# Tuning a minibinder against the methyltransferase RsmD

The target, 16S rRNA (guanine(966)-N(2))-methyltransferase RsmD from Thermotogae: MMLTITGGRFKGRHVRTLSSHKTRYTPALARRAFFDMIDITGRTFLDLFAGSGIMSLEALSRQASLAVPVEVSRSACSVIKSNRDSLGIASDEIRIVCTDFRRALKSFATSSQSFDVIFADPPFEKGFFSDLVKNFGKFVDYLRDSLIVIETSGEYLAEFTTCLESSDFVLTRNKSYSGVNLVFLEVRRDET

The starting 64-residue minibinder: MREYSPEAKAKIRARIRRLLRRAEEVVRSYADVGDPEELGRRLMEDPRWRRLMGRIAHAARLLQ

Co-folded model of the target and the binder:
Amino acid sequence: MMLTITGGRFKGRHVRTLSSHKTRYTPALARRAFFDMIDITGRTFLDLFAGSGIMSLEALSRQASLAVPVEVSRSACSVIKSNRDSLGIASDEIRIVCTDFRRALKSFATSSQSFDVIFADPPFEKGFFSDLVKNFGKFVDYLRDSLIVIETSGEYLAEFTTCLESSDFVLTRNKSYSGVNLVFLEVRRDET
Amino acid sequence: MREYSPEAKAKIRARIRRLLRRAEEVVRSYADVGDPEELGRRLMEDPRWRRLMGRIAHAARLLQ
Repeated sequence: MMLTITGGRFKGRHVRTLSSHKTRYTPALARRAFFDMIDITGRTFLDLFAGSGIMSLEALSRQASLAVPVEVSRSACSVIKSNRDSLGIASDEIRIVCTDFRRALKSFATSSQSFDVIFADPPFEKGFFSDLVKNFGKFVDYLRDSLIVIETSGEYLAEFTTCLESSDFVLTRNKSYSGVNLVFLEVRRDET
Repeated sequence: MREYSPEAKAKIRARIRRLLRRAEEVVRSYADVGDPEELGRRLMEDPRWRRLMGRIAHAARLLQ
């Protein structure tokens, strides 16, 4: 199965994905809208649930300085590497991290590696957004300096927003495209 | 390393200026520290300062 890059230097190029019935990916309209809202030029981009790497490839197509796709599946990581090579992306433009997002976050926070933009597209499963918010809560100071965008759906939006009410994070924007929601987060301001 | 257009470089320079202004705000949060040596030590241990300096350095490399 192929996805098409929606803009930038790789616009119109086809990239490989895993089997569509086993892997969800961000719809083209939502990808385009994301990068219309966020000027990624010269910025560092972290994708915590990268899948085929399509969002990282879109970011690099639009001149992100570094993309870091995080993906736990070895087969998905192999696809990301294949797409990197097919597009001629240099090794200093992309760092593929093949591990669980919790481990990756801990590693980045302890090494002081920061990102301008953090994207998370977790599996649409009951309880997962609660787990995501809990894990983000472990790294509030680290995450404060990044623009954070979460992909969810109308079905899981209520679960997600309920989890945010008791967290250190607040929803600042919520935009719907092709049946998914792009939810922008900020760290809650200190009351002192 | 990709080459950035003059327009993209201007955006990167503007971003560096904004990062430098945020770094100045961090320094101002230590206004009660008069000793420059102690200020330097506190800044080097401040995660906000370290992350800002890292971002500035990364962005500056893009202009070379």

All structures and binding effects here came from computation, not from experiment.

## Step 1: L to M at position 62

Replacing L62 with methionine reduced predicted binding. This leucine, in the binder's third helix, had rested against target G42 and S65, whereas the variant could not be placed on the target reliably. A branched side chain may have suited that spot better than a longer, more flexible one.

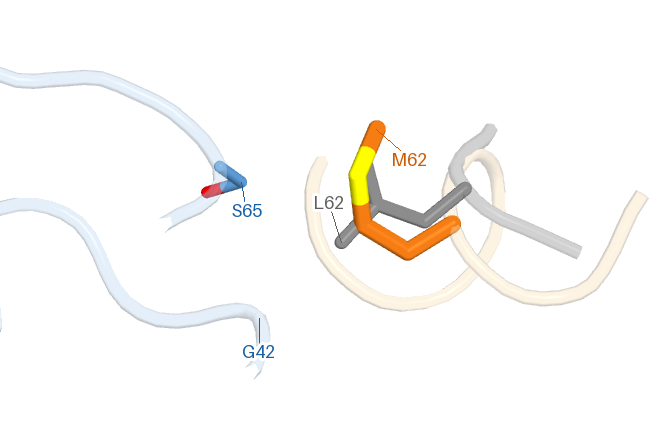
L to M at position 62 beside target G42 and S65, with the old side chain gray, the new one orange and target residues blue. These views use one predicted model apiece and draw its polar contacts as dashes; some don't hold up in repeat predictions, and the text doesn't count them.

## Step 2: R to H at position 51

Histidine at position 51, also in helix 3, was predicted to be neutral. It lay against target S114 and Y142 as the arginine had, but lost the hydrogen bond to the backbone of D141. That bond apparently added little, and the starting design remained the template.

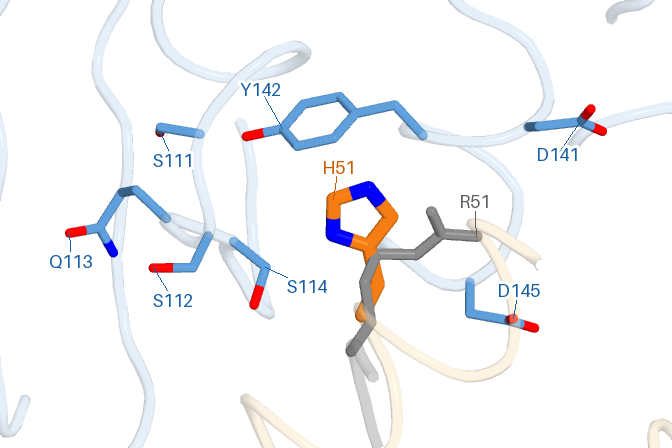
R to H at position 51, with target S114, D141 and Y142.

## Step 3: R to Q at position 55

Glutamine in place of R55 was predicted to diminish binding. From helix 3, the arginine had formed a salt bridge with target D116 and a hydrogen bond to the backbone of D145. The variant had no dependable binding pose, perhaps because a shorter, uncharged side chain could not serve both partners.

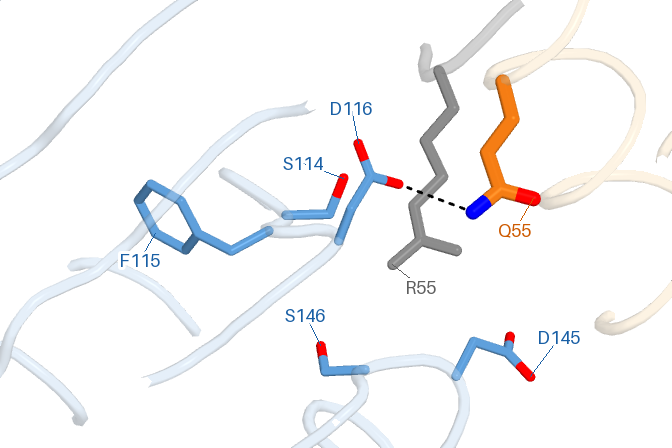
R to Q at position 55, with target D116 and D145.

## Step 4: R to G at position 51

With glycine at position 51, predicted binding was improved, and this variant became the template. The arginine's contacts with target D141 and Y142 disappeared, and glycine only grazed S114. Its neighbors gained instead: binder P47 and R48 met target D141, and binder L52 met D145. Glycine usually costs helix stability, but here removing the side chain probably let the helix settle closer, which the still bulky histidine would not have allowed.

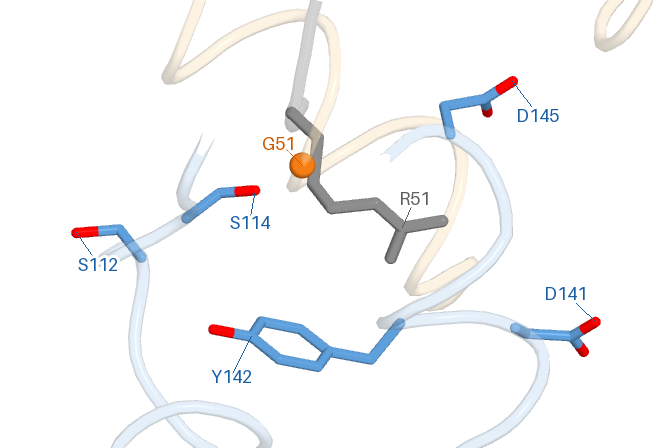
R to G at position 51, with target S114, D141, Y142 and D145.

## Step 5: R to S at position 22

Serine at position 22, in helix 1, was predicted to be strongly deleterious. R22 only brushed target D145 in the template, yet without it no convincing complex emerged. So light a contact did not explain the size of the loss, although attraction to the acidic D145, its salt-bridge partner in the starting design, may have mattered.

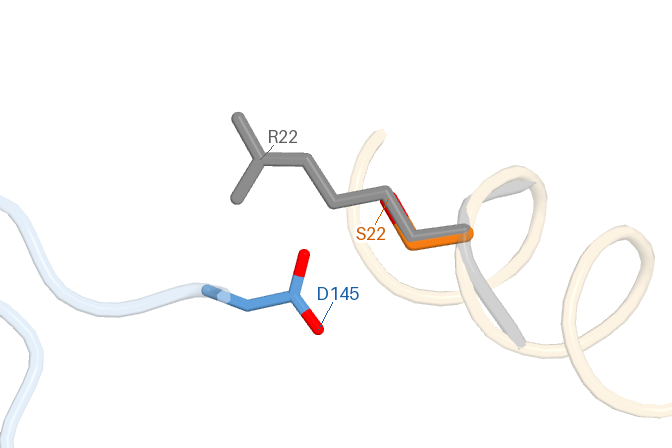
R to S at position 22 near target D145, with the variant laid onto the earlier design's pose.

## Step 6: R to I at position 50

Predicted binding was reduced when isoleucine replaced R50 in helix 3. The arginine had held no persistent contact, while isoleucine leaned on target S112, and the binder's G51 backbone gained a hydrogen bond to S114. Farther away, binder R2 lost its packing against target Q63. Possibly this exposed position preferred a polar side chain.

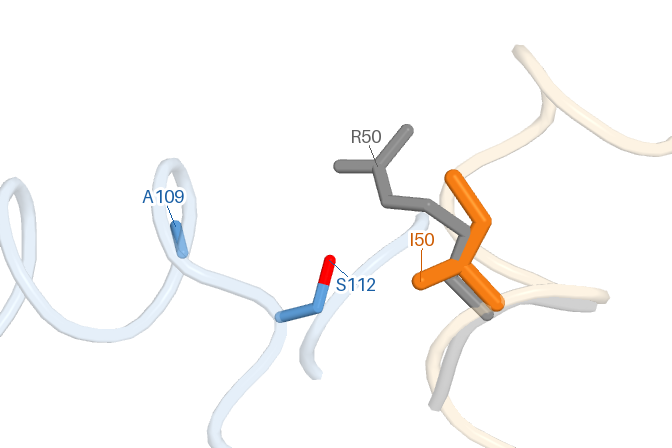
R to I at position 50, with target A109 and S112.

## Step 7: P to N at position 47

Asparagine at position 47 was predicted to diminish binding. The proline in helix 3 had nestled against target D141 and Y142, but asparagine merely skimmed A109. The hydrogen bond from binder G51 to target S114 appeared again, and it seemingly could not make up for the packing of the rigid ring.

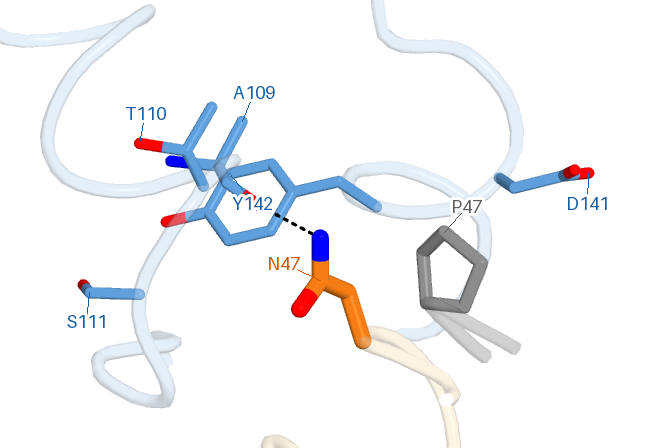
P to N at position 47, with target A109, D141 and Y142.

## Step 8: R to F at position 50

Phenylalanine at position 50 was predicted to be deleterious. Like the arginine, it found no lasting partner, though binder G51 once more bonded to target S114. The contacts left the loss unexplained, but with isoleucine also faring worse, hydrophobic replacement looked a poor fit here. The template still carried only G51 as a substitution.

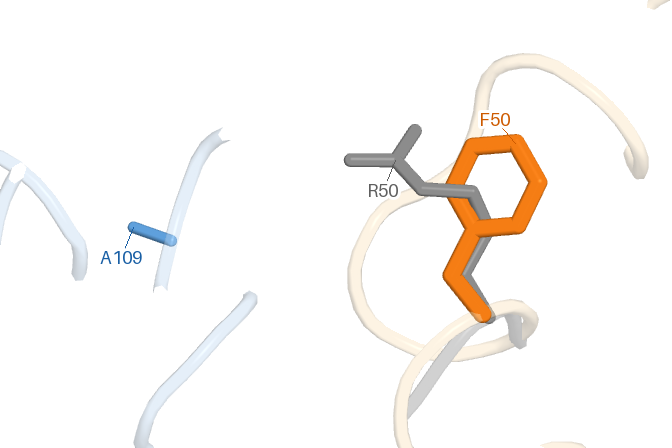
R to F at position 50 near target A109.

## Step 9: Y to R at position 4

Putting arginine at position 4 sharply reduced predicted binding. In the binder's N-terminal loop, Y4 had covered target T41 and G42 and hydrogen-bonded to the backbone of Q63. The variant's placement was uncertain. Glycine leaves the target backbone exposed, and a flat ring likely lay on it better than a flexible, charged chain could.

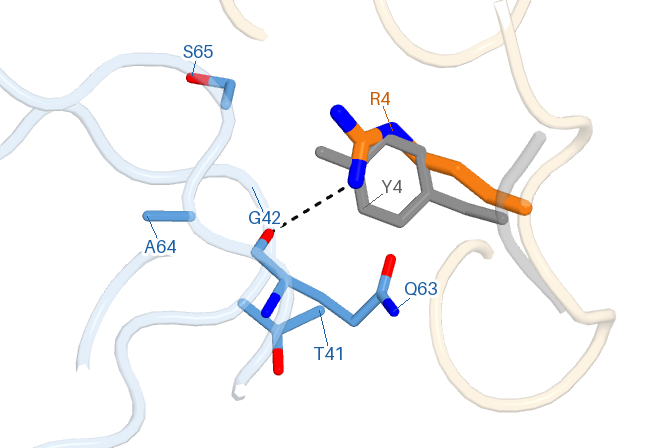
Y to R at position 4, with target T41, G42 and Q63.

## Step 10: R to N at position 15

Asparagine at position 15 was predicted to boost binding greatly, and it joined G51 in the template. R15, in helix 1, had made a salt bridge with target D116 and a hydrogen bond to the G42 backbone, but it had also pressed its positive charge against target R43. N15 gave up the bridge and the G42 bond, kept the packing on R43 and hydrogen-bonded to D116.

Nearby, binder K11 gained packing on target D39 and T41, and binder R18 formed a salt bridge with D116, while binder R2 and Y4 lost contacts with Q63. Relief of charge repulsion was the likeliest reason for the gain.

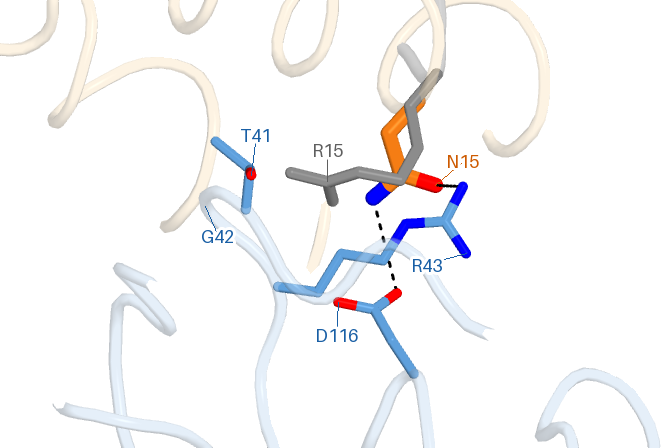
R to N at position 15, with target G42, R43 and D116.

## Step 11: L to S at position 19

Serine at position 19 left predicted binding reduced. L19, in helix 1, had been only marginally in touch with target D116, and serine made no stable contact. Binder R18 lost its bridge to D116, R55 shifted its packing from target S114 toward D145, and Y4 regained its bond to target Q63. The leucine may have helped by holding the helices and their side chains in position.

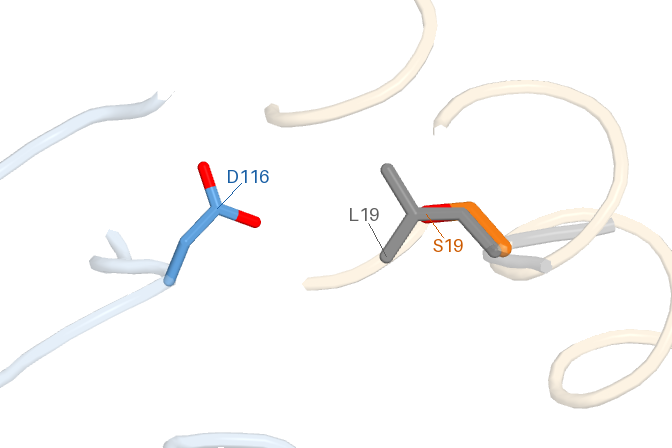
L to S at position 19 near target D116.

## Step 12: A to L at position 59

Leucine at position 59 was predicted to be highly deleterious. A59, in helix 3, had no regular contact with the target, and the variant gave no trustworthy pose, so contacts offered no explanation. The larger side chain may have crowded the interface or the binder's own fold.

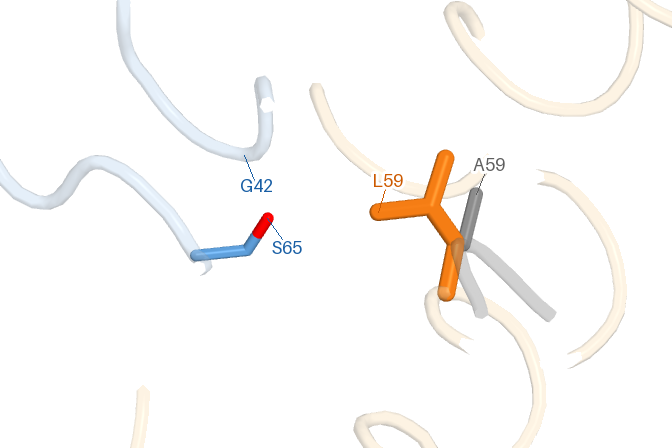
A to L at position 59, with target G42 and S65.

## Step 13: R to K at position 55

Lysine at position 55 was predicted to diminish binding. It preserved the packing on target S114, F115 and D116 and the bond to the D145 backbone, but lost the hydrogen bond to S114 and the salt bridge with D116. Binder R18 and R22 also lost contacts with D116 and D145, respectively. Together with the glutamine result, this suggested that charge alone was not enough, and that arginine's broad guanidinium group was needed to link several partners.

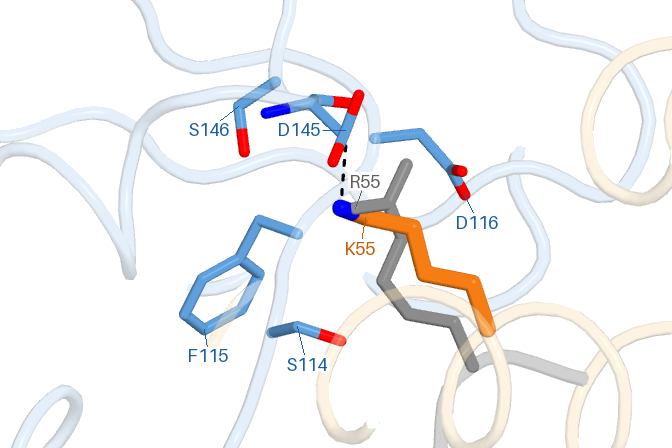
R to K at position 55, with target S114, F115, D116 and D145.

## Step 14: H to Y at position 58

Tyrosine at position 58, in helix 3, reduced predicted binding. H58 had touched target S65 and hydrogen-bonded to it. Y58 bonded to the S65 backbone instead and added packing on T44, but binder Y4 came away from target G42. The bigger ring may have bought local contact at the expense of the neighboring fit.

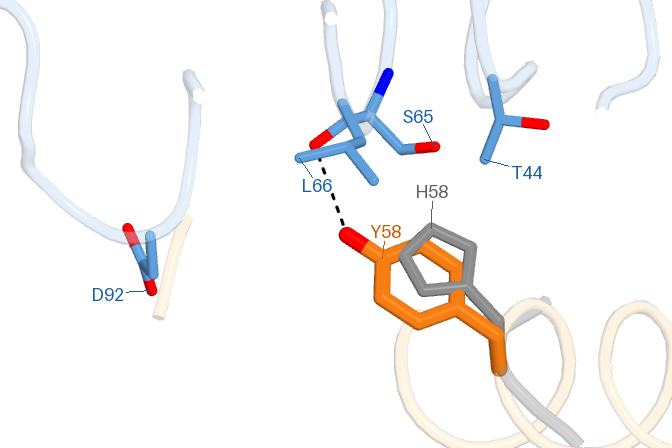
H to Y at position 58, with target T44 and S65.

## Step 15: R to W at position 18

Tryptophan at position 18 was predicted to be beneficial, and it was carried into the template. R18, in helix 1, had bridged to target D116 while sitting close to the like-charged R43. W18 dropped both interactions and lay against D145. Binder R48 moved from target D141 to a salt bridge with D145, and binder Y4 recovered its bond to the target's Q63 backbone. As at position 15, removing a positive charge near R43 plausibly outweighed a lost salt bridge.

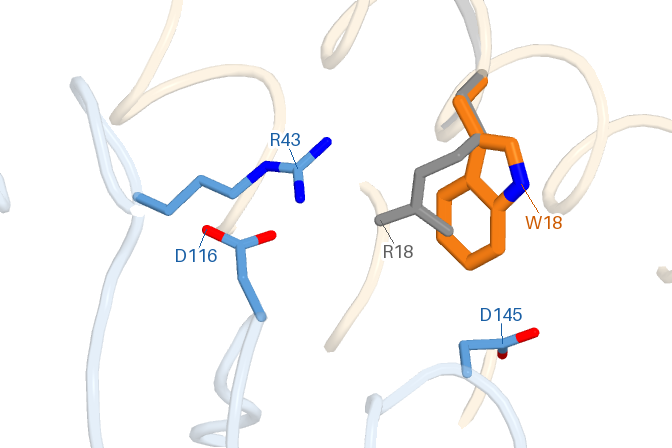
R to W at position 18, with target R43, D116 and D145.

## Step 16: M to A at position 1

Predicted binding was unchanged with alanine at position 1. Neither residue engaged the target consistently, as might be expected at a free chain end. The template kept M1.

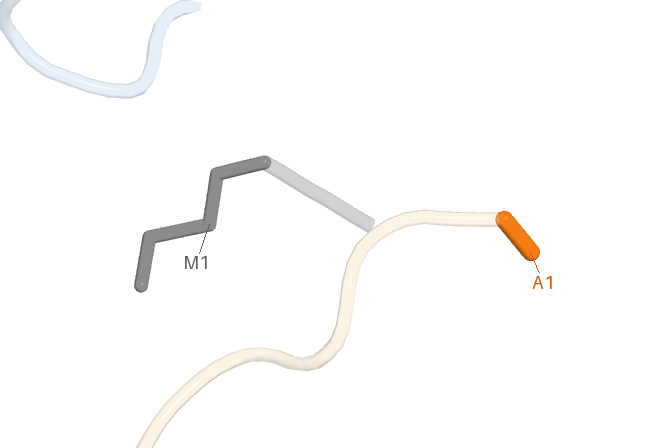
M to A at position 1, with the old binder laid onto the new pose and no target residue close enough to draw.

## Step 17: R to H at position 2

Histidine at position 2, in the N-terminal loop, was predicted to be neutral. It traded the arginine's packing and salt bridge with target E93 for a hydrogen bond to the same residue. Either polar interaction seemed adequate, and the template kept R2.

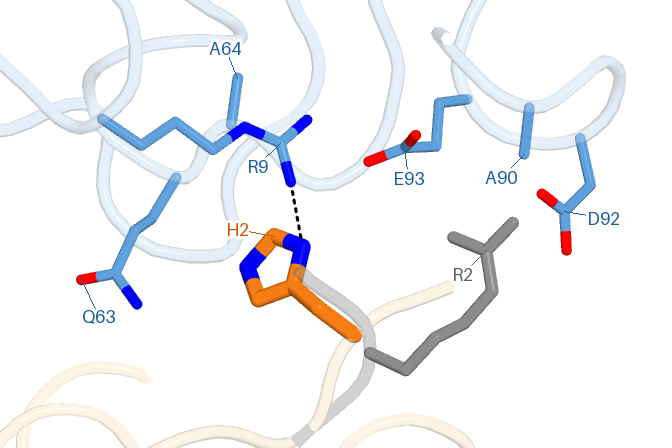
R to H at position 2, with target E93.

## The final design

The best design combined N15, W18 and G51: MREYSPEAKAKIRANIRWLLRRAEEVVRSYADVGDPEELGRRLMEDPRWRGLMGRIAHAARLLQ

Its predicted binding was far better than that of the starting design, and its interface was modelled with confidence.

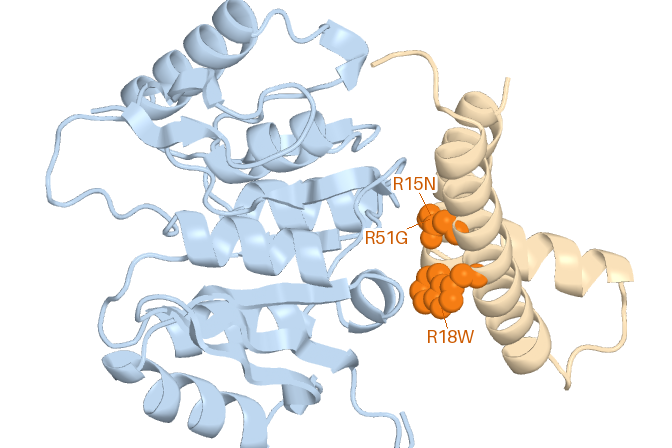
The final complex, with the target pale blue, the binder pale orange and the side chains that differ from the start shown as orange spheres.

## What this target wants from a binder

Around target S114, D116 and D145, the predictions favored arginine at binder positions 55 and 22, with R48 also bridging to D145 in the final model. Near target R43, they favored uncharged residues over arginine: asparagine at 15 to hydrogen-bond with D116, and tryptophan at 18 to pack on D145. Glycine at 51 appeared to let helix 3 approach closely, supported by proline at 47.

Around target T41, G42 and S65, they favored tyrosine at binder position 4, histidine at 58 and leucine at 62, with K11 pairing with target D39 nearby. Positions 1 and 2 tolerated the substitutions tried.

The predictions argued against positive charge beside target R43, hydrophobic residues at binder position 50, extra bulk at 58 or 59, and trimming L19 or R22 merely because their contacts looked slight.